Mutating a nanobody against the flavin prenyltransferase UbiX

The target is bacterial flavin prenyltransferase UbiX: MRIIVGVTGATGVEMSYYLMQALKSIEGCKIHLVLSSGAKATWELESEIPMEKLLALADVVHDERNMAASISSGSFVTEGMIVMPCSMKSLAGIAAGYADTLIIRAADVCLKEGRKVVLVPREMPLNRIHLRNMKEAADAGCTIIPPVLTFYNGPKTIGDQINHIVGKILAQFGISYDKFVPWKGKEEIQDE

The starting nanobody, numbered sequentially along the chain: QVQLVESGGGMVQPGGSLRLSCAASGFLSENTRMSWVRRAPGKGPEWVSTIWVRNGEKSYADSVKGRFTISRDNAKNTLYLQMNSLKPEDTALYYCATFDITPTTVTSHWGQGTQVTVSS

Every structure and every effect on binding described here is a computational prediction, not a measurement.

1. Ser59Asn, in the nanobody's CDR2, scores level with the starting design, which remains the parent. Ser59 only grazes the target's Pro50 and Glu52, while the larger Asn rests against Pro50. The closer contact brings no predicted benefit, which suggests that this spot at the edge of the interface accepts either small polar residue.

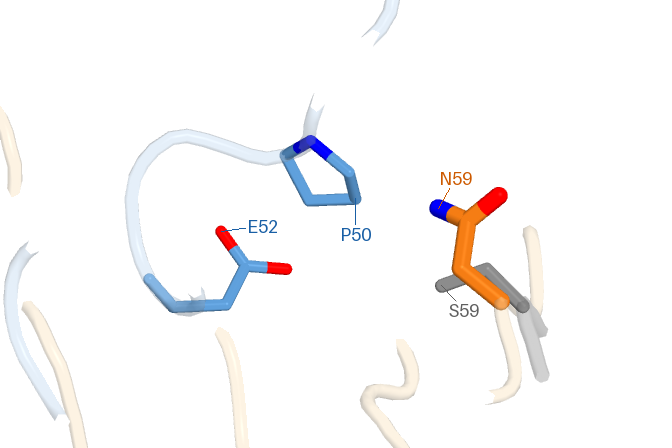
Ser59Asn beside target Pro50 and Glu52, with the old side chain in gray, the new one in orange and the target's residues in blue. In every panel, a dashed line is a polar contact in that particular model; some don't hold up in repeat predictions, and the text doesn't count them.

2. With Thr50Arg, also in CDR2, computed binding is about unchanged, and the parent stays. The nanobody's Thr50 lies against target Glu52 and hydrogen bonds to it. Arg keeps the packing and replaces the hydrogen bond with a salt bridge. The exchange appears to be even, perhaps because the charge pair has to pay for desolvating and ordering a long, flexible side chain.

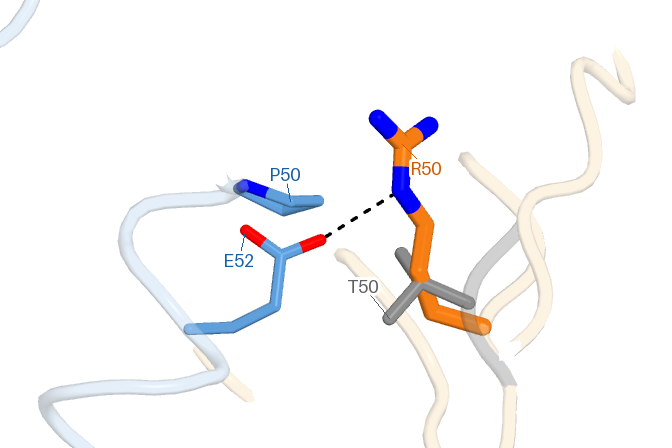
Thr50Arg with target Pro50 and Glu52.

3. The CDR1 mutation Arg33Trp sends computed binding sharply down. In the parent, Arg33 forms salt bridges with the target's Glu44 and Glu52, whereas the mutant cannot be placed reliably on the target. Trp removes the positive charge and puts a bulky ring next to acidic side chains, and either change could account for the loss.

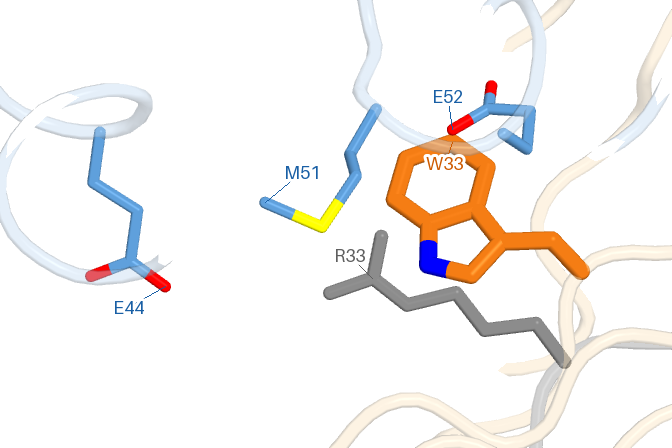
Arg33Trp with target Glu44, Met51 and Glu52.

4. Thr50Gln scores far below the parent. The model gives no trustworthy complex, so there is no telling what replaces the hydrogen bond from Thr to target Glu52. Gln can donate hydrogen bonds too, and length alone is an unlikely problem, since Arg is tolerated. Possibly Gln loses the compact fit of Thr without offering a charge in return.

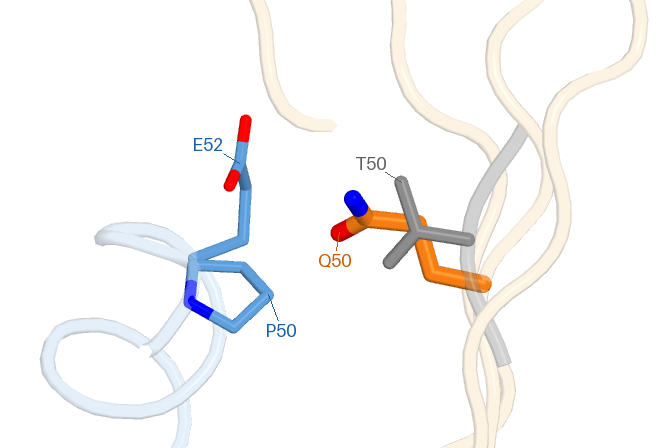
Thr50Gln next to target Pro50 and Glu52.

5. Phe99Thr and Val106Ser are made together in CDR3, and computed binding goes down steeply. The parent's Phe99 lies against target Glu52, Leu55 and Ala56, and its Val106 against target Lys40, Leu55 and Val61. The mutant has no well-defined binding mode. Small polar side chains probably cover the patch around Leu55 poorly, though this pair cannot show how much each mutation contributes.

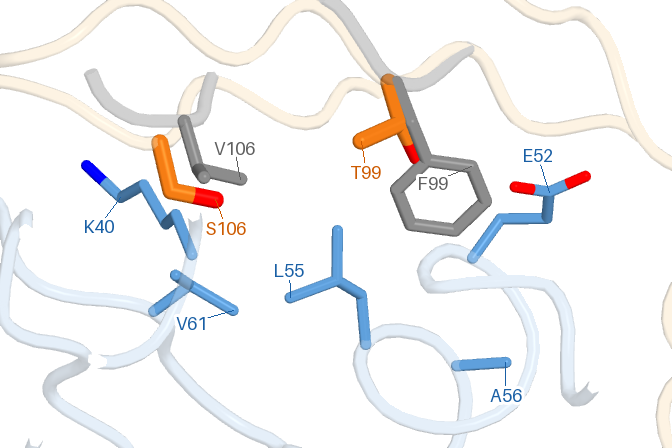
Phe99Thr and Val106Ser laid onto the parent's pose, with target Lys40, Glu52, Leu55, Ala56 and Val61.

6. The mutant combining Lys58Ile in CDR2 with Phe99Tyr scores below the parent. The nanobody's Lys58 has no consistent contact with the target, while Phe99 sits on the target helix bearing Glu52, Leu55 and Ala56. An added hydroxyl could be costly there if it is buried without a partner. However, the mutant's placement is uncertain, and an indirect effect of Lys58Ile cannot be excluded.

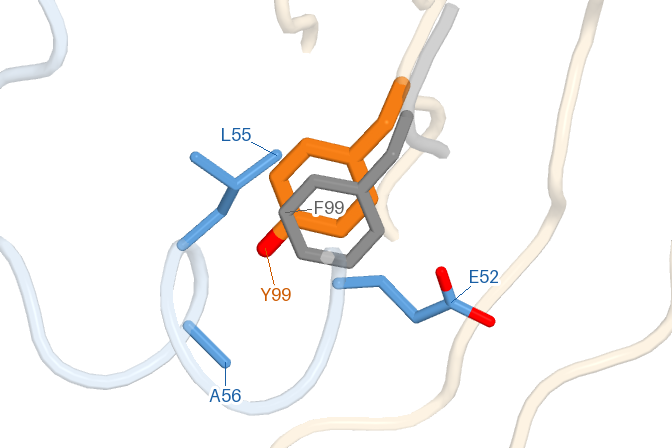
Phe99Tyr with target Glu52, Leu55 and Ala56.

7. Phe99Val, on its own, takes computed binding a long way down. No dependable complex emerges to compare with the ring's contacts at target Glu52, Leu55 and Ala56. Val is still hydrophobic, so being nonpolar is evidently not enough here. The position seems to need the reach and broad face of the phenyl ring.

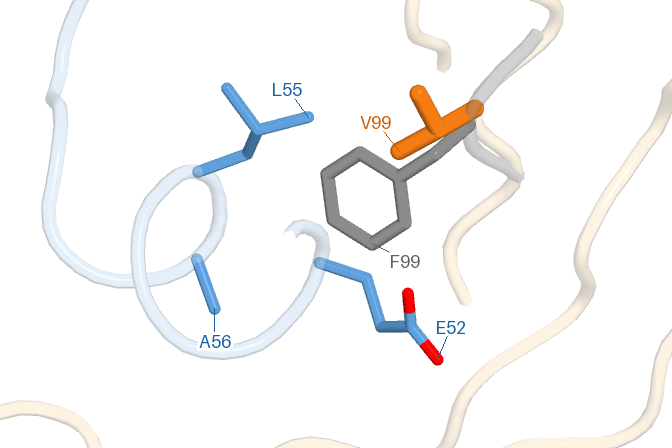
Phe99Val superimposed on the parent's pose, with target Glu52, Leu55 and Ala56.

8. Pairing Arg33Trp with Phe99Tyr gives a mutant that scores far below the parent. Both original side chains meet target Glu52, one through charge and the other through packing, and the model no longer settles on a binding mode. Arg33Trp already causes a large drop alone, so this says little about Tyr beyond its failure to rescue that loss.

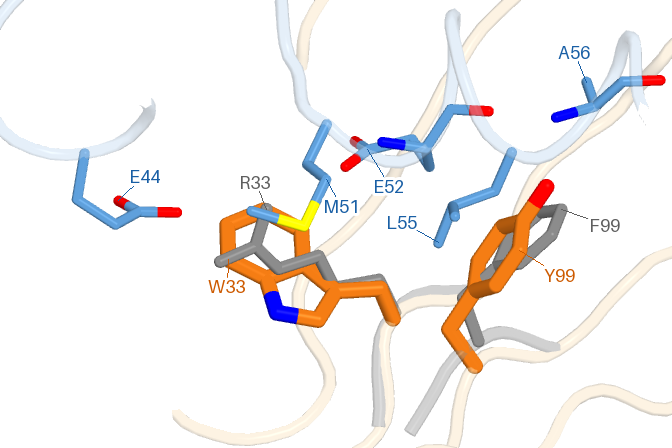
Arg33Trp and Phe99Tyr laid onto the parent's pose, with target Glu44, Met51, Glu52, Leu55 and Ala56.

9. Thr50Asn brings computed binding down. The parent's Thr touches and hydrogen bonds to target Glu52, but the mutant's contacts are too uncertain to read. Asn is closer to Thr in size than Gln is, and its penalty is milder. Still, neither neutral amide seems able to stand in for the branched shape and hydroxyl of Thr or the charge of Arg.

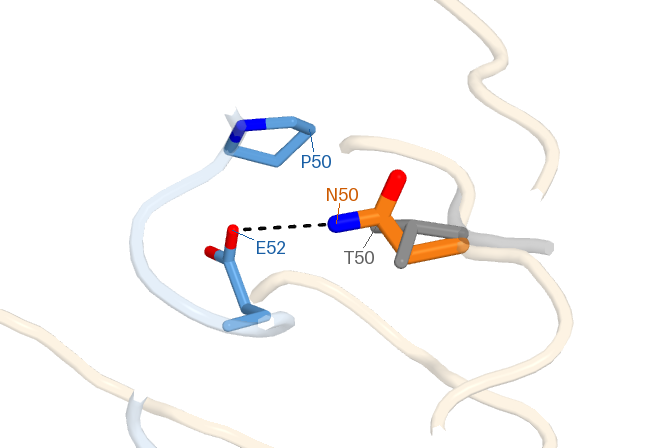
Thr50Asn alongside target Pro50 and Glu52.

10. Arg33Lys scores on a par with the parent and is not carried forward. Where Arg reaches both Glu44 and Glu52 of the target, Lys forms a salt bridge only with Glu52. Set beside the Trp result, this suggests that a positive charge near Glu52 is what matters, and that the link to Glu44 is dispensable.

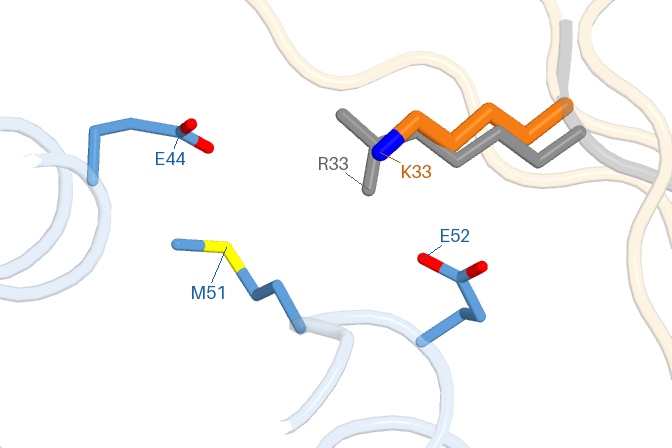
Arg33Lys with target Glu44, Met51 and Glu52.

11. With Asp100Leu in CDR3, computed binding goes up, and this mutant becomes the parent. Neither Asp nor Leu makes a lasting contact with the target, so the contacts do not explain the gain. The residue lies between the nanobody's Phe99 and Ile101, which both touch target Leu55, and an effect on loop shape is conceivable but unproven.

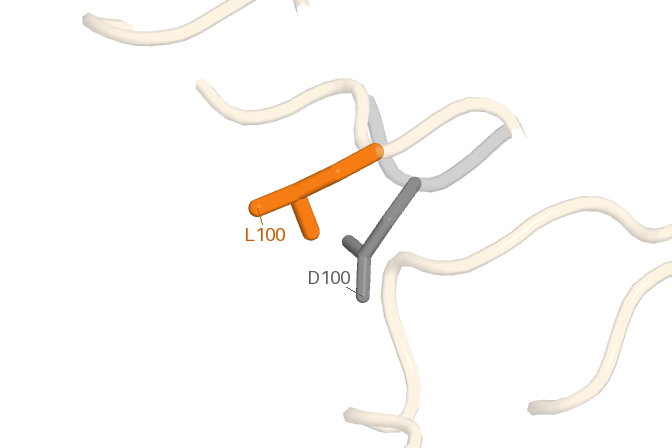
Asp100Leu, with no target residue near enough to be drawn.

12. Thr50Asn and the CDR3 mutation Ser108Tyr together score far below the new parent. Before the change, Thr50 hydrogen bonds to target Glu52 and Ser108 rests against target Val61; afterwards, the nanobody has no reliable position. Thr50Asn was already harmful in the previous parent. A large ring at 108 may add crowding, but its share is not isolated.

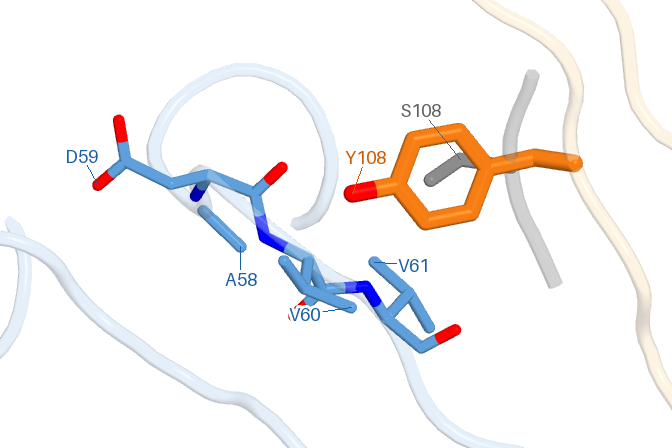
Ser108Tyr overlaid on the parent's pose, with target Ala58, Asp59, Val60 and Val61.

13. Thr105Ser in CDR3 leaves computed binding about where it is, so Thr stays. Thr105 leans on target Asp63 and hydrogen bonds to target Arg65, while Ser hydrogen bonds to Asp63 instead. A hydroxyl can both donate and accept, which may let either residue find a partner on this charged target loop. The methyl group appears to matter little.

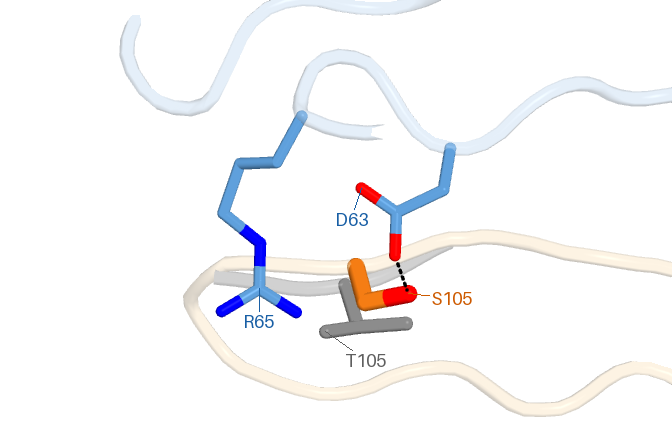
Thr105Ser with target Asp63 and Arg65.

14. Pro103Tyr, in the middle of CDR3, scores below the parent. Pro103 only skims the target's Ser37 and Lys40, and Tyr gains a backbone hydrogen bond to Lys40, so the contacts alone do not account for the drop. Losing the rigidity of Pro or accommodating a large ring might cost more than the new bond returns.

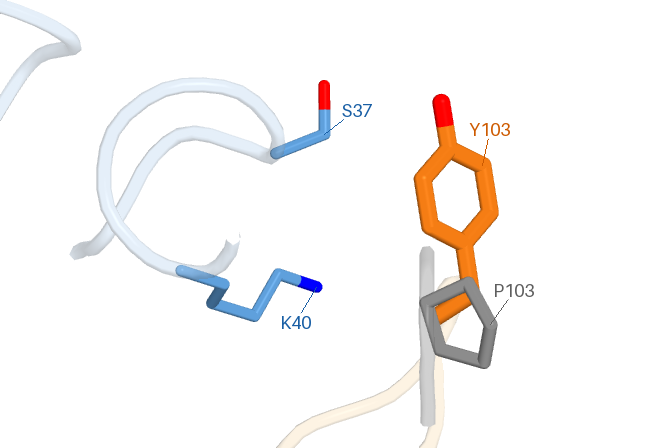
Pro103Tyr near target Ser37 and Lys40.

15. Next door in CDR3, Thr102His makes no real difference to computed binding, and the parent is kept. Thr102 has a backbone hydrogen bond to target Lys40, whereas His just brushes that residue. Together with the previous mutant, this suggests that backbone bonding to Lys40 is a poor guide to how a design scores.

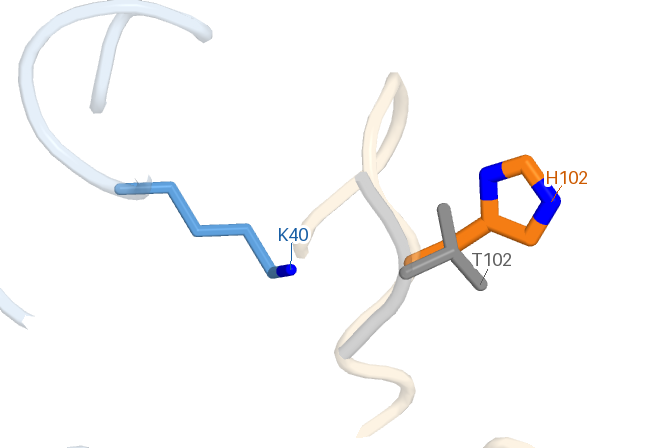
Thr102His with target Lys40.

16. When Thr102Val is combined with Ser108Tyr, computed binding goes far down. The parent has the backbone bond from Thr102 to target Lys40 and the contact of Ser108 with target Val61, but the mutant yields no credible complex. Suspicion falls on Tyr108, since both mutants containing it fare very badly and position 102 tolerates His. Neither mutation is tested alone, though, so Val102 may contribute.

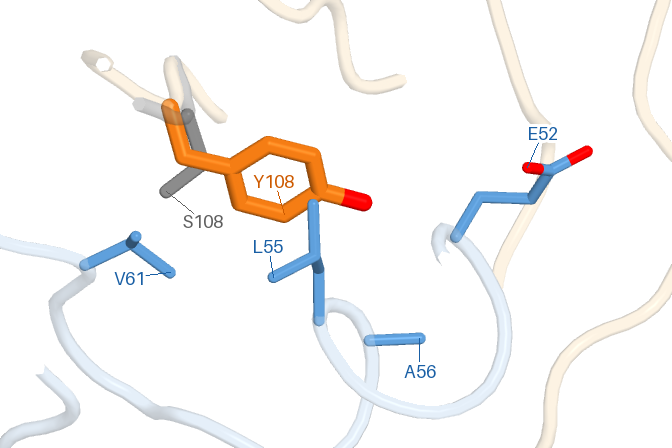
Ser108Tyr laid onto the parent's pose, with target Glu52, Leu55, Ala56 and Val61.

17. Ser108Asn scores above the parent and is carried forward alongside Asp100Leu. Ser only rests against target Val61, while Asn lies against Val60 and Val61 and hydrogen bonds to the target's backbone at Ala58 and Val61. The nanobody's framework Trp110 also gains a hydrogen bond to the backbone of target Asp59. A short amide carries both a donor and an acceptor, which likely suits the exposed main chain where the target's helix gives way to a strand.

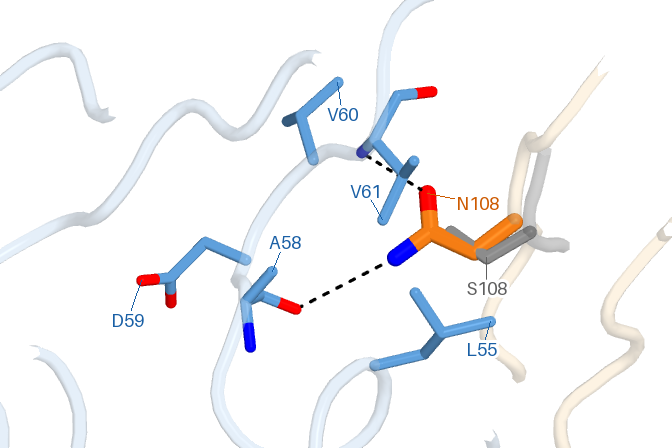
Ser108Asn with target Leu55, Ala58, Asp59, Val60 and Val61.

18. Trp52Arg in CDR2 and Pro103Glu in CDR3 together move computed binding up, and both are kept. The nanobody's residue 52 has no persistent target contact as either Trp or Arg, and Glu103, like Pro, only grazes target Ser37 and Lys40. The contacts therefore leave the gain unexplained. Longer-range attraction is possible, between Glu103 and target Lys40 or between Arg52 and the target's acidic residues, but neither mutation can be credited separately.

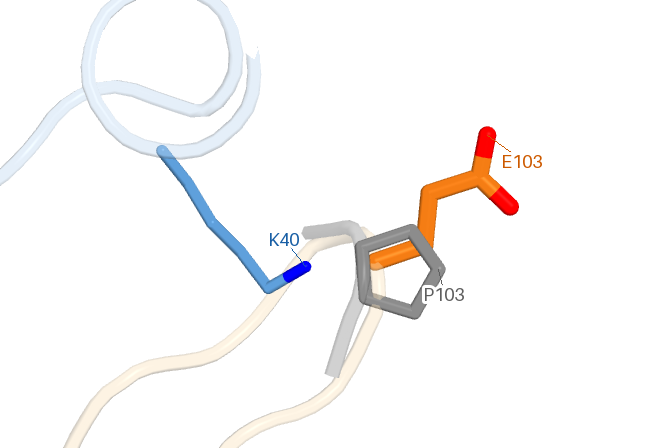
Pro103Glu beside target Lys40.

The best design overall carries Trp52Arg, Asp100Leu, Pro103Glu and Ser108Asn. It scores far above the starting nanobody, and its interface is predicted with confidence.

Its sequence is: QVQLVESGGGMVQPGGSLRLSCAASGFLSENTRMSWVRRAPGKGPEWVSTIRVRNGEKSYADSVKGRFTISRDNAKNTLYLQMNSLKPEDTALYYCATFLITETTVTNHWGQGTQVTVSS

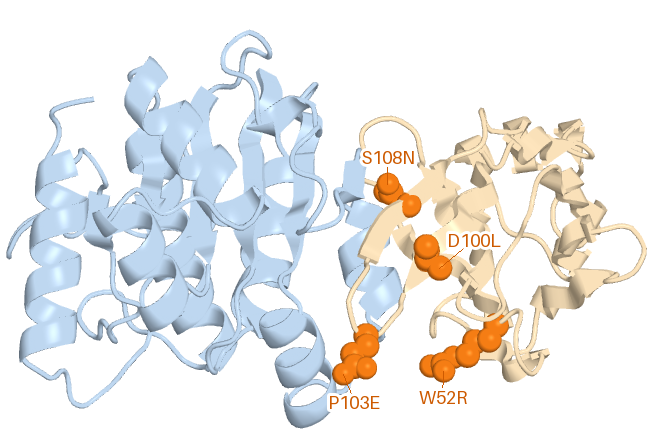
The whole final complex, with the target in pale blue, the nanobody in pale orange and the side chains that differ from the start as orange spheres.

For this face of UbiX, the predictions favor a binder that first satisfies target Glu52. That calls for a positive side chain at nanobody position 33, where Arg and Lys do about equally well, and for Thr or Arg at position 50. Trp at 33 and Asn or Gln at 50 all lower computed binding.

They also favor nonpolar cover over target Leu55 and Ala56. In the final model, the nanobody's Phe99, Ile101 and Val106 gather around Leu55, while its framework Val37 and Trp110 meet Ala56, and its Trp47 lies over target Pro50, Glu52 and Lys53. Phe is the best-supported choice at 99. Val there is strongly disfavored, and every combination containing Thr99, Tyr99 or Ser106 scores below its parent.

Along the target's stretch from Ala58 to Arg65, the preference is for compact hydrogen-bonding side chains: Asn at nanobody position 108 to engage the backbone, and Thr or Ser at 105. Tyr is best avoided at 103, and probably at 108. Finally, the predictions favor keeping the nanobody's Leu100 and the pair of Arg52 and Glu103, although direct contacts do not show why.